Interviewer: What surface of the target does this binder cover?

Designer: A mostly helical stretch near the start of an RNA-binding protein from Tannerella, possibly one domain of it. Hydrophobic side chains form a patch there, with several arginines alongside. All structures and binding effects here are model predictions, not experimental findings.

Interviewer: The target sequence is: MKRVKAQSIGEILREFFAQNPEIGRRLDEVRVVHAWREVLGPGVSQATREAYVRGATLHVVLDSAVLRSELMMWRDRLVHALNERVGTDVIREIRFR

The starting minibinder, 89 residues long, is: SPRRRRAIEEVLEPLAFIRDAAASGRLGPAARRRARRALERARRRVPDHPPLRGLLRRLIRYVDENPDAEVPPELYASPAERARARRRR

The two are predicted to dock like this:
Amino acid sequence: MKRVKAQSIGEILREFFAQNPEIGRRLDEVRVVHAWREVLGPGVSQATREAYVRGATLHVVLDSAVLRSELMMWRDRLVHALNERVGTDVIREIRFR
Amino acid sequence: SPRRRRAIEEVLEPLAFIRDAAASGRLGPAARRRARRALERARRRVPDHPPLRGLLRRLIRYVDENPDAEVPPELYASPAERARARRRR
Repeated sequence: MKRVKAQSIGEILREFFAQNPEIGRRLDEVRVVHAWREVLGPGVSQATREAYVRGATLHVVLDSAVLRSELMMWRDRLVHALNERVGTDVIREIRFR
Repeated sequence: SPRRRRAIEEVLEPLAFIRDAAASGRLGPAARRRARRALERARRRVPDHPPLRGLLRRLIRYVDENPDAEVPPELYASPAERARARRRR
């Protein structure tokens, strides 16, 4: 059995993103959106109609005005928690709709 | 276009999990077929993005050439399945 270079899928992806930093930035934005749903748990995730990054801002559309009001009080802490989980300062603020 | 942008983001979603995950699993024949189909679906969703198309082609070749290779479940799992897998690690 002939072996091509022994690389894990993780190594292939790391090389790719190192060579394509603009795609890596877009990947980090996707990671912030994933982190939002994980950090806040299934209740908030279900209430999140839409989440996306634009201009260093995480935009979140919530189905619940009560939840939106509660999470607004945590905006600064959420920014730090999300960036820390991703490992890069991707967002500077969160805007709720 | 908004549809093209969403298609690119949908391709990046499973890759984000794989980049972060140290998770491993054994690749059986059924899991390999699922992984290959997921990569082919992703490739069709990004027709005019040469770097991502190249990456996806390279990953499909990797799966085909490495019958015992570990393929992270994130490549073929649904969002619900991926969430469950992350809790188990």

How do they meet?

Designer: The binder's first and third helices, helped by loops, cover target Ile9, Ile12, Leu13, Phe16, Phe17, Ile23 and Leu27. Salt bridges and hydrogen bonds surround that patch.

Interviewer: The first trial is Leu52Trp + Arg86Tyr. What happens?

Designer: Binder Leu52, in the third helix, grazes target Phe16, while binder Arg86, in the fourth, has no lasting contact. The pair is predicted to bind worse, with no reliable placement. Tryptophan may be too bulky, but neither substitution is isolated. The start remains the working design.

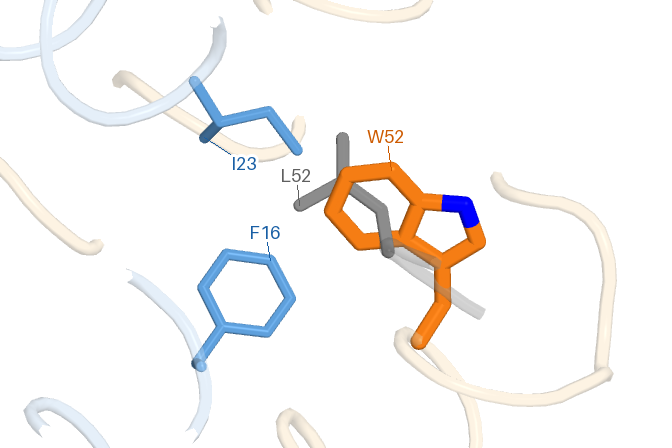
Leu52Trp beside target Phe16 and Ile23, with the old side chain gray, the new one orange and target residues blue. Here and below, any dashes link polar atoms that lie close in one sampled model; the description keeps to bonds found in a majority of the models.

Interviewer: And Leu15Pro + Pro72Ser?

Designer: Binder Leu15, in the first helix, rests on target Leu13, and the binder's loop residue Pro72 on target Ile9. The calculation disfavors the pair and leaves the pose uncertain. Proline could disrupt the helix, though the loop change may also matter.

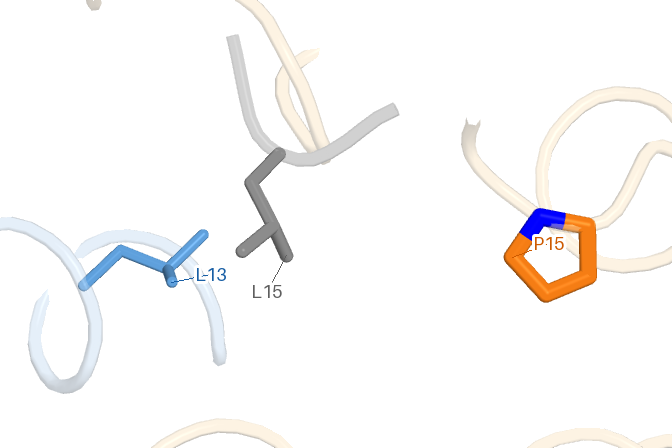
Leu15Pro, overlaid on the earlier pose, near target Leu13.

Interviewer: What about Phe17His?

Designer: Binder Phe17, in the first helix, lies against target His34. The variant is predicted to bind better and becomes the working design. The histidine holds no steady contact. Binder Arg19 gains target Leu13 and Arg14 but loses its salt bridge to target Asp28, and other contacts disappear too, so the gain has no clear explanation.

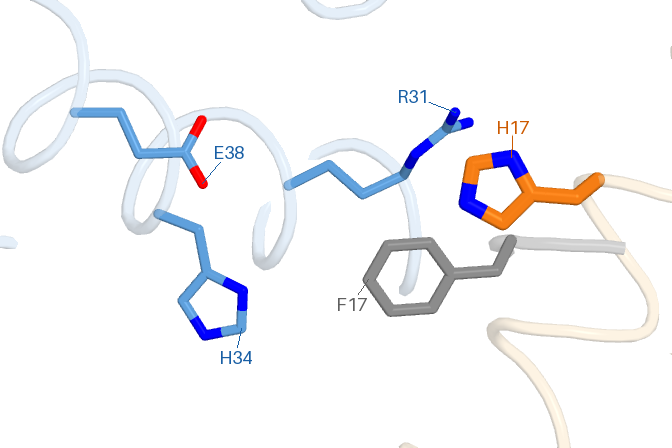
Phe17His with target Arg31, His34 and Glu38.

Interviewer: How does Glu70Met fare?

Designer: Binder Glu70 sits in a loop without a regular target partner. Predicted binding is worse, and no dependable pose emerges. The contacts don't say why.

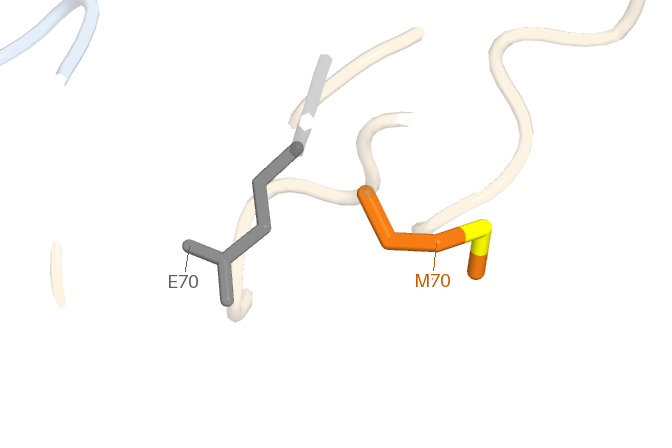
Glu70Met, with no target residue close enough to draw.

Interviewer: What does Arg19Asn do?

Designer: Binder Arg19, in the first helix, touches target Leu13, Arg14 and Phe17, hydrogen-bonds to Arg14 through backbone, and sits near the like-charged target Arg31. Predicted binding is about the same, so arginine stays. Asparagine only brushes the target, and relief from repulsion may offset the lost packing.

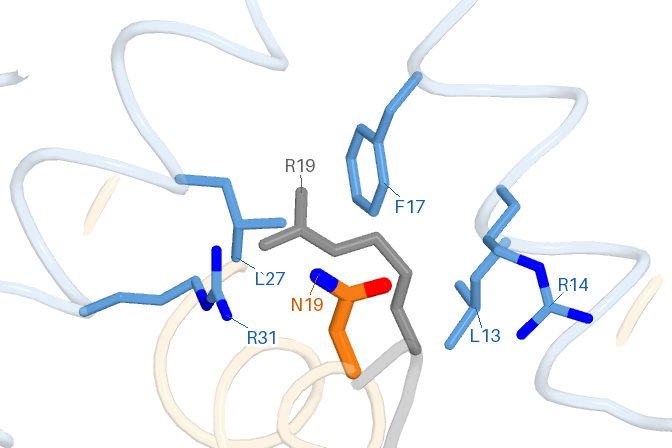
Arg19Asn, with the old binder overlaid on the new pose, among target Leu13, Arg14, Phe17, Leu27 and Arg31.

Interviewer: And Leu59Ile?

Designer: Binder Leu59, in the third helix, meets target Ile12. Isoleucine is disfavored by the calculation, with no trustworthy pose. It branches closer to the backbone, which may suit this helix or its packing less well.

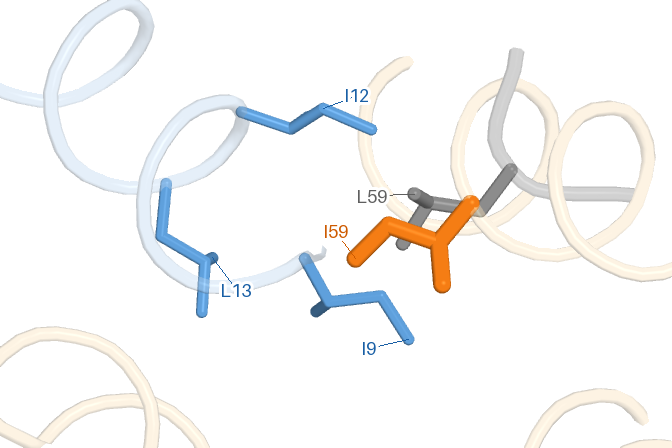
Leu59Ile with target Ile9, Ile12 and Leu13.

Interviewer: What comes of His17Asn + Leu75Glu?

Designer: Binder His17 has no stable partner, and binder Leu75, in a loop, skims target Ile9. The calculation finds little difference, and neither is kept. Neither new residue engages the target, suggesting these positions contribute little in this design.

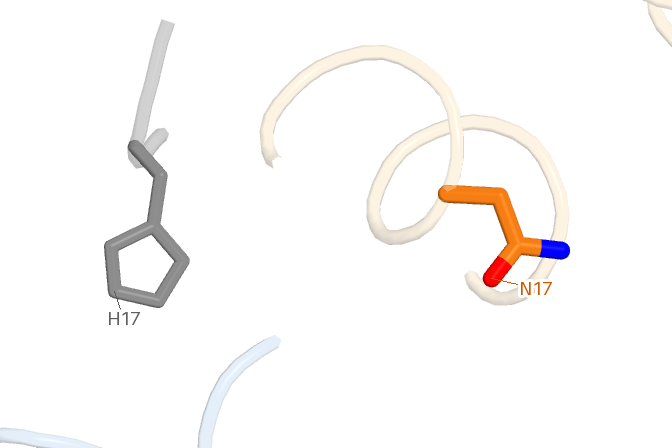
His17Asn, with the old binder overlaid on the new pose and no target residue near enough to show.

Interviewer: How about Leu15Tyr + Leu55Lys?

Designer: Both binder leucines touch target Leu13, and Leu55, in the third helix, also meets target Phe16. This pair is predicted to bind far worse and cannot be placed reliably. Burying lysine's charge against hydrophobic residues is a likely cost, though tyrosine's bulk may contribute.

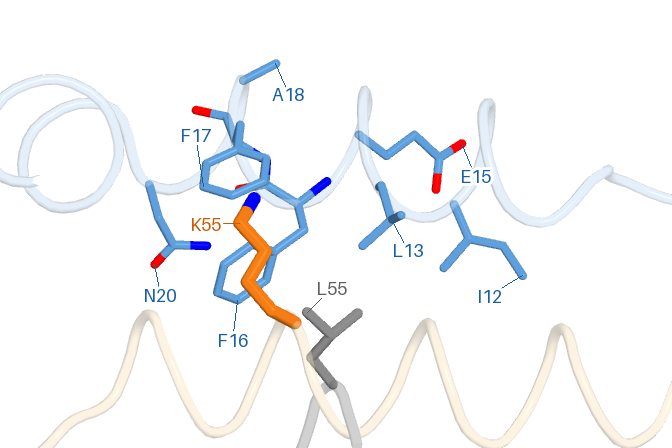
Leu55Lys, overlaid on the earlier pose, near target Ile12, Leu13, Phe16 and Phe17.

Interviewer: What happens with Arg19Tyr?

Designer: Binder Arg19 still lies against target Leu13, Arg14 and Phe17, near target Arg31. The calculation favors tyrosine, which joins the working design. It keeps those packing partners and adds target Leu27 and Arg31. A large neutral ring probably removes repulsion while filling space that asparagine leaves empty.

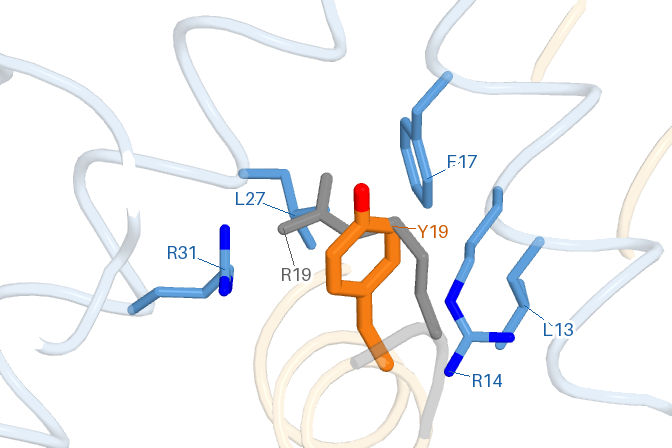
Arg19Tyr, with the old binder overlaid on the new pose, among target Leu13, Arg14, Phe17, Leu27 and Arg31.

Interviewer: And Leu12Tyr + Leu59Lys?

Designer: Binder Leu12, in the first helix, contacts target Phe17, Arg26 and Leu27. Binder Leu59 now contacts target Ile9, Ile12 and Leu13. Predicted binding is far worse, with the pose unresolved. A buried charge, a crowded ring or both could be responsible.

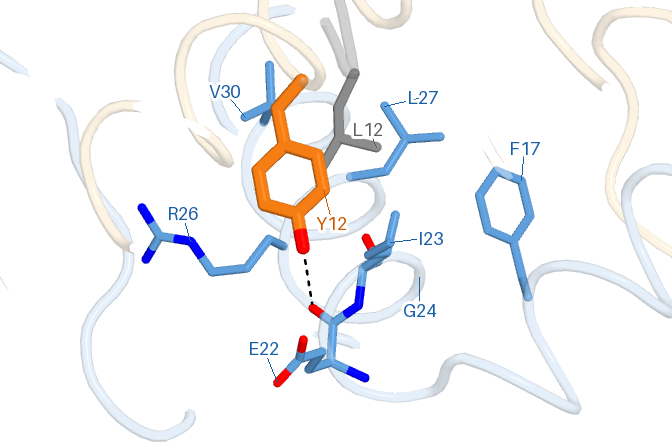
Leu12Tyr with target Phe17, Ile23, Arg26 and Leu27.

Interviewer: What about His17Arg + Ser78Thr?

Designer: In the working design, binder His17 now touches target His34, while binder Ser78, in a loop, has no steady partner. The pair is predicted to bind better, and both carry forward. Arginine still touches His34 and threonine gains no contact, so the reason is unclear and neither earns sole credit.

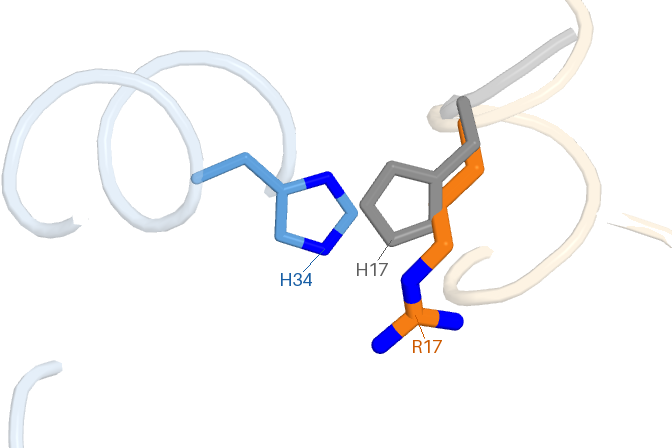
His17Arg beside target His34.

Interviewer: How does Ala16Phe + Arg17Lys turn out?

Designer: In the first helix, binder Ala16 meets target Val30, and binder Arg17 meets target His34. The calculation strongly disfavors the pair. Phenylalanine reaches target Val30, Arg31 and His34, but lysine disengages, the pose shifts, and binder Tyr19 loses target Arg14 and Phe17. The added ring may push the helix out of position, although lysine could share the blame.

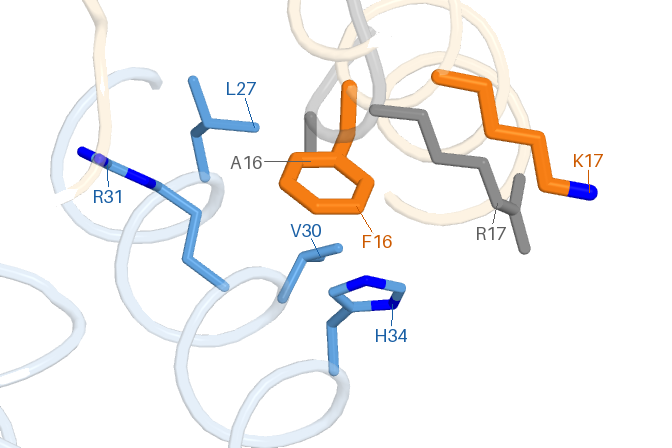
Ala16Phe + Arg17Lys with target Leu27, Val30, Arg31 and His34.

Interviewer: And Leu12Met + Arg58Lys?

Designer: Binder Leu12 touches target Phe17, Ile23, Arg26 and Leu27. Binder Arg58, in the third helix, rests on target Ile12, hydrogen-bonds to target Gln7 and forms a salt bridge with target Glu15. The variant is predicted to bind far worse. Methionine loses Phe17, and lysine keeps only Ile12. Arginine's broad, forked tip may provide links that charge alone cannot, but either substitution could matter.

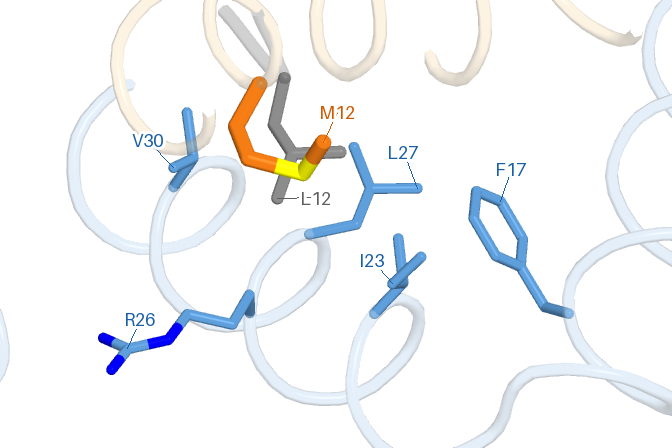
Leu12Met among target Phe17, Ile23, Arg26, Leu27 and Val30.

Interviewer: What does Asp20Lys + Ser24Val do?

Designer: Both sit in the first helix, where binder Asp20 forms a salt bridge with target Arg31 and binder Ser24 has no lasting contact. The pair is heavily disfavored by the calculation. Lysine hardly reaches Arg31, valine finds no partner, and binder Tyr19 loses Arg31 too. Charge reversal is a plausible cause, though it isn't tested alone.

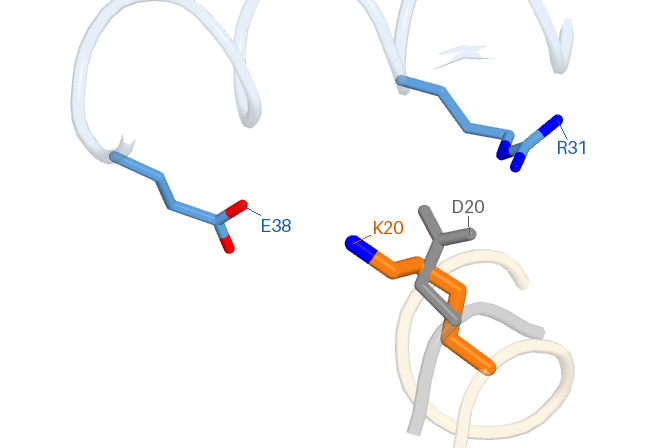
Asp20Lys with target Arg31 and Glu38.

Interviewer: How about Tyr19Arg + Asp20Leu?

Designer: Binder Tyr19 spans target Leu13, Arg14, Phe17, Leu27 and Arg31, and binder Asp20 pairs with that same Arg31. Binding is predicted to be far worse, with no credible pose. Restoring a positive charge while removing a negative one probably suits this arginine-rich area poorly.

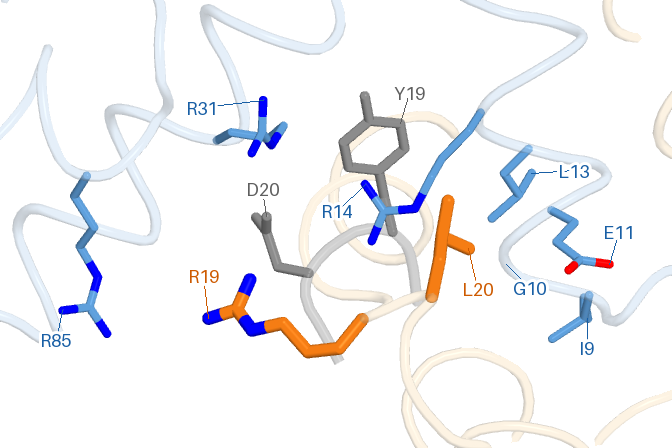
Tyr19Arg + Asp20Leu, overlaid on the earlier pose, near target Leu13, Arg14 and Arg31.

Interviewer: And Ile18Tyr?

Designer: Binder Ile18, in the first helix, leans on target Leu13. The calculation disfavors this substitution. Tyrosine touches target Ile9 instead, and binder Asp20 loses its packing against target Arg31. The larger side chain may unsettle the helix's fit.

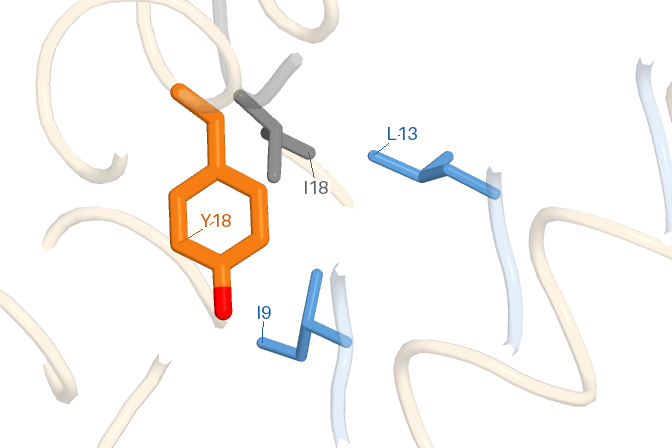
Ile18Tyr with target Ile9 and Leu13.

Interviewer: What happens with Arg5Glu + Ala77Gly?

Designer: Neither binder Arg5, in the first helix, nor binder Ala77, in a loop, holds a steady contact here. The pair is predicted to bind better and enters the working design. Glutamate forms a salt bridge with target Arg26, while glycine has no partner. Matching charges is the likely reason, though glycine's share is unknown.

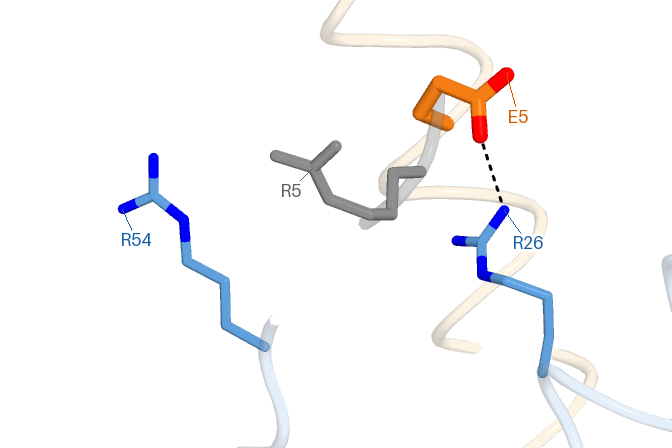
Arg5Glu with target Arg26 and Arg54.

Interviewer: And Ala30Pro?

Designer: Binder Ala30, in the second helix, has no regular target contact. Predicted binding is essentially unchanged, so alanine stays. Proline also makes no contact, which may explain the tolerance, although binder Arg58 loses its salt bridge to target Glu15.

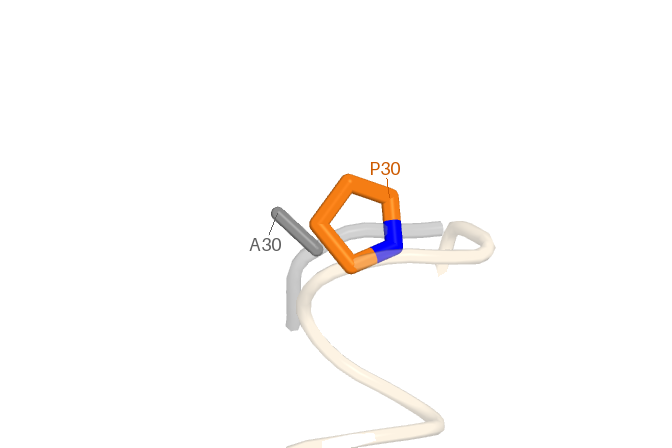
Ala30Pro, with no target residue within drawing distance.

Interviewer: Which design comes out best overall?

Designer: The one carrying Arg5Glu + Phe17Arg + Arg19Tyr + Ala77Gly + Ser78Thr. It is predicted to bind far better than the start, with a confidently modelled interface. Its sequence is: SPRRERAIEEVLEPLARIYDAAASGRLGPAARRRARRALERARRRVPDHPPLRGLLRRLIRYVDENPDAEVPPELYGTPAERARARRRR

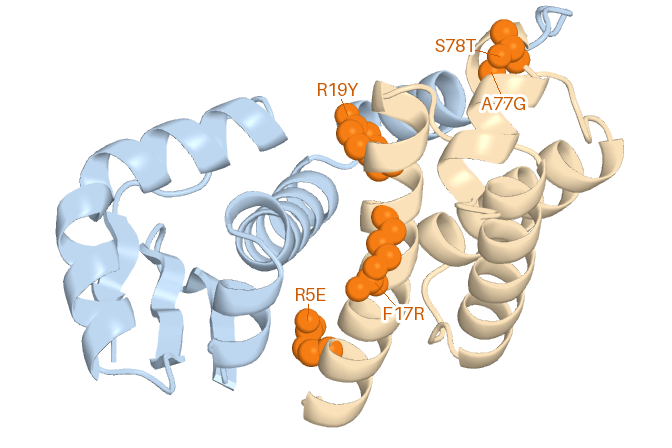
The final complex, with the target pale blue, the binder pale orange and side chains that differ from the start as orange spheres.

Interviewer: So what does this target want from a binder?

Designer: The predictions favor a hydrophobic center. Binder Leu52, Leu55, Leu59 and Tyr62 cover target Ile9, Ile12, Leu13, Phe16 and Ile23. On the binder's first helix, they favor tyrosine at 19, spanning target Leu13, Phe17, Leu27 and Arg31, in designs that keep binder Leu12, Ile18 and the small Ala16.

Around that center, favored designs place acidic residues at binder positions 5 and 20, facing target Arg26 and Arg31. Binder Arg58 reaches target Gln7 and Glu15, while binder Glu13 and Arg17 meet target His34.

The predictions argue against isoleucine at binder position 59, tyrosine at 18 and methionine at 70. Less certainly, because the substitutions come in pairs, they also discourage lysine in the hydrophobic center, bulky rings at binder positions 12, 15, 16 and 52, proline at 15, and positive charge facing target Arg31.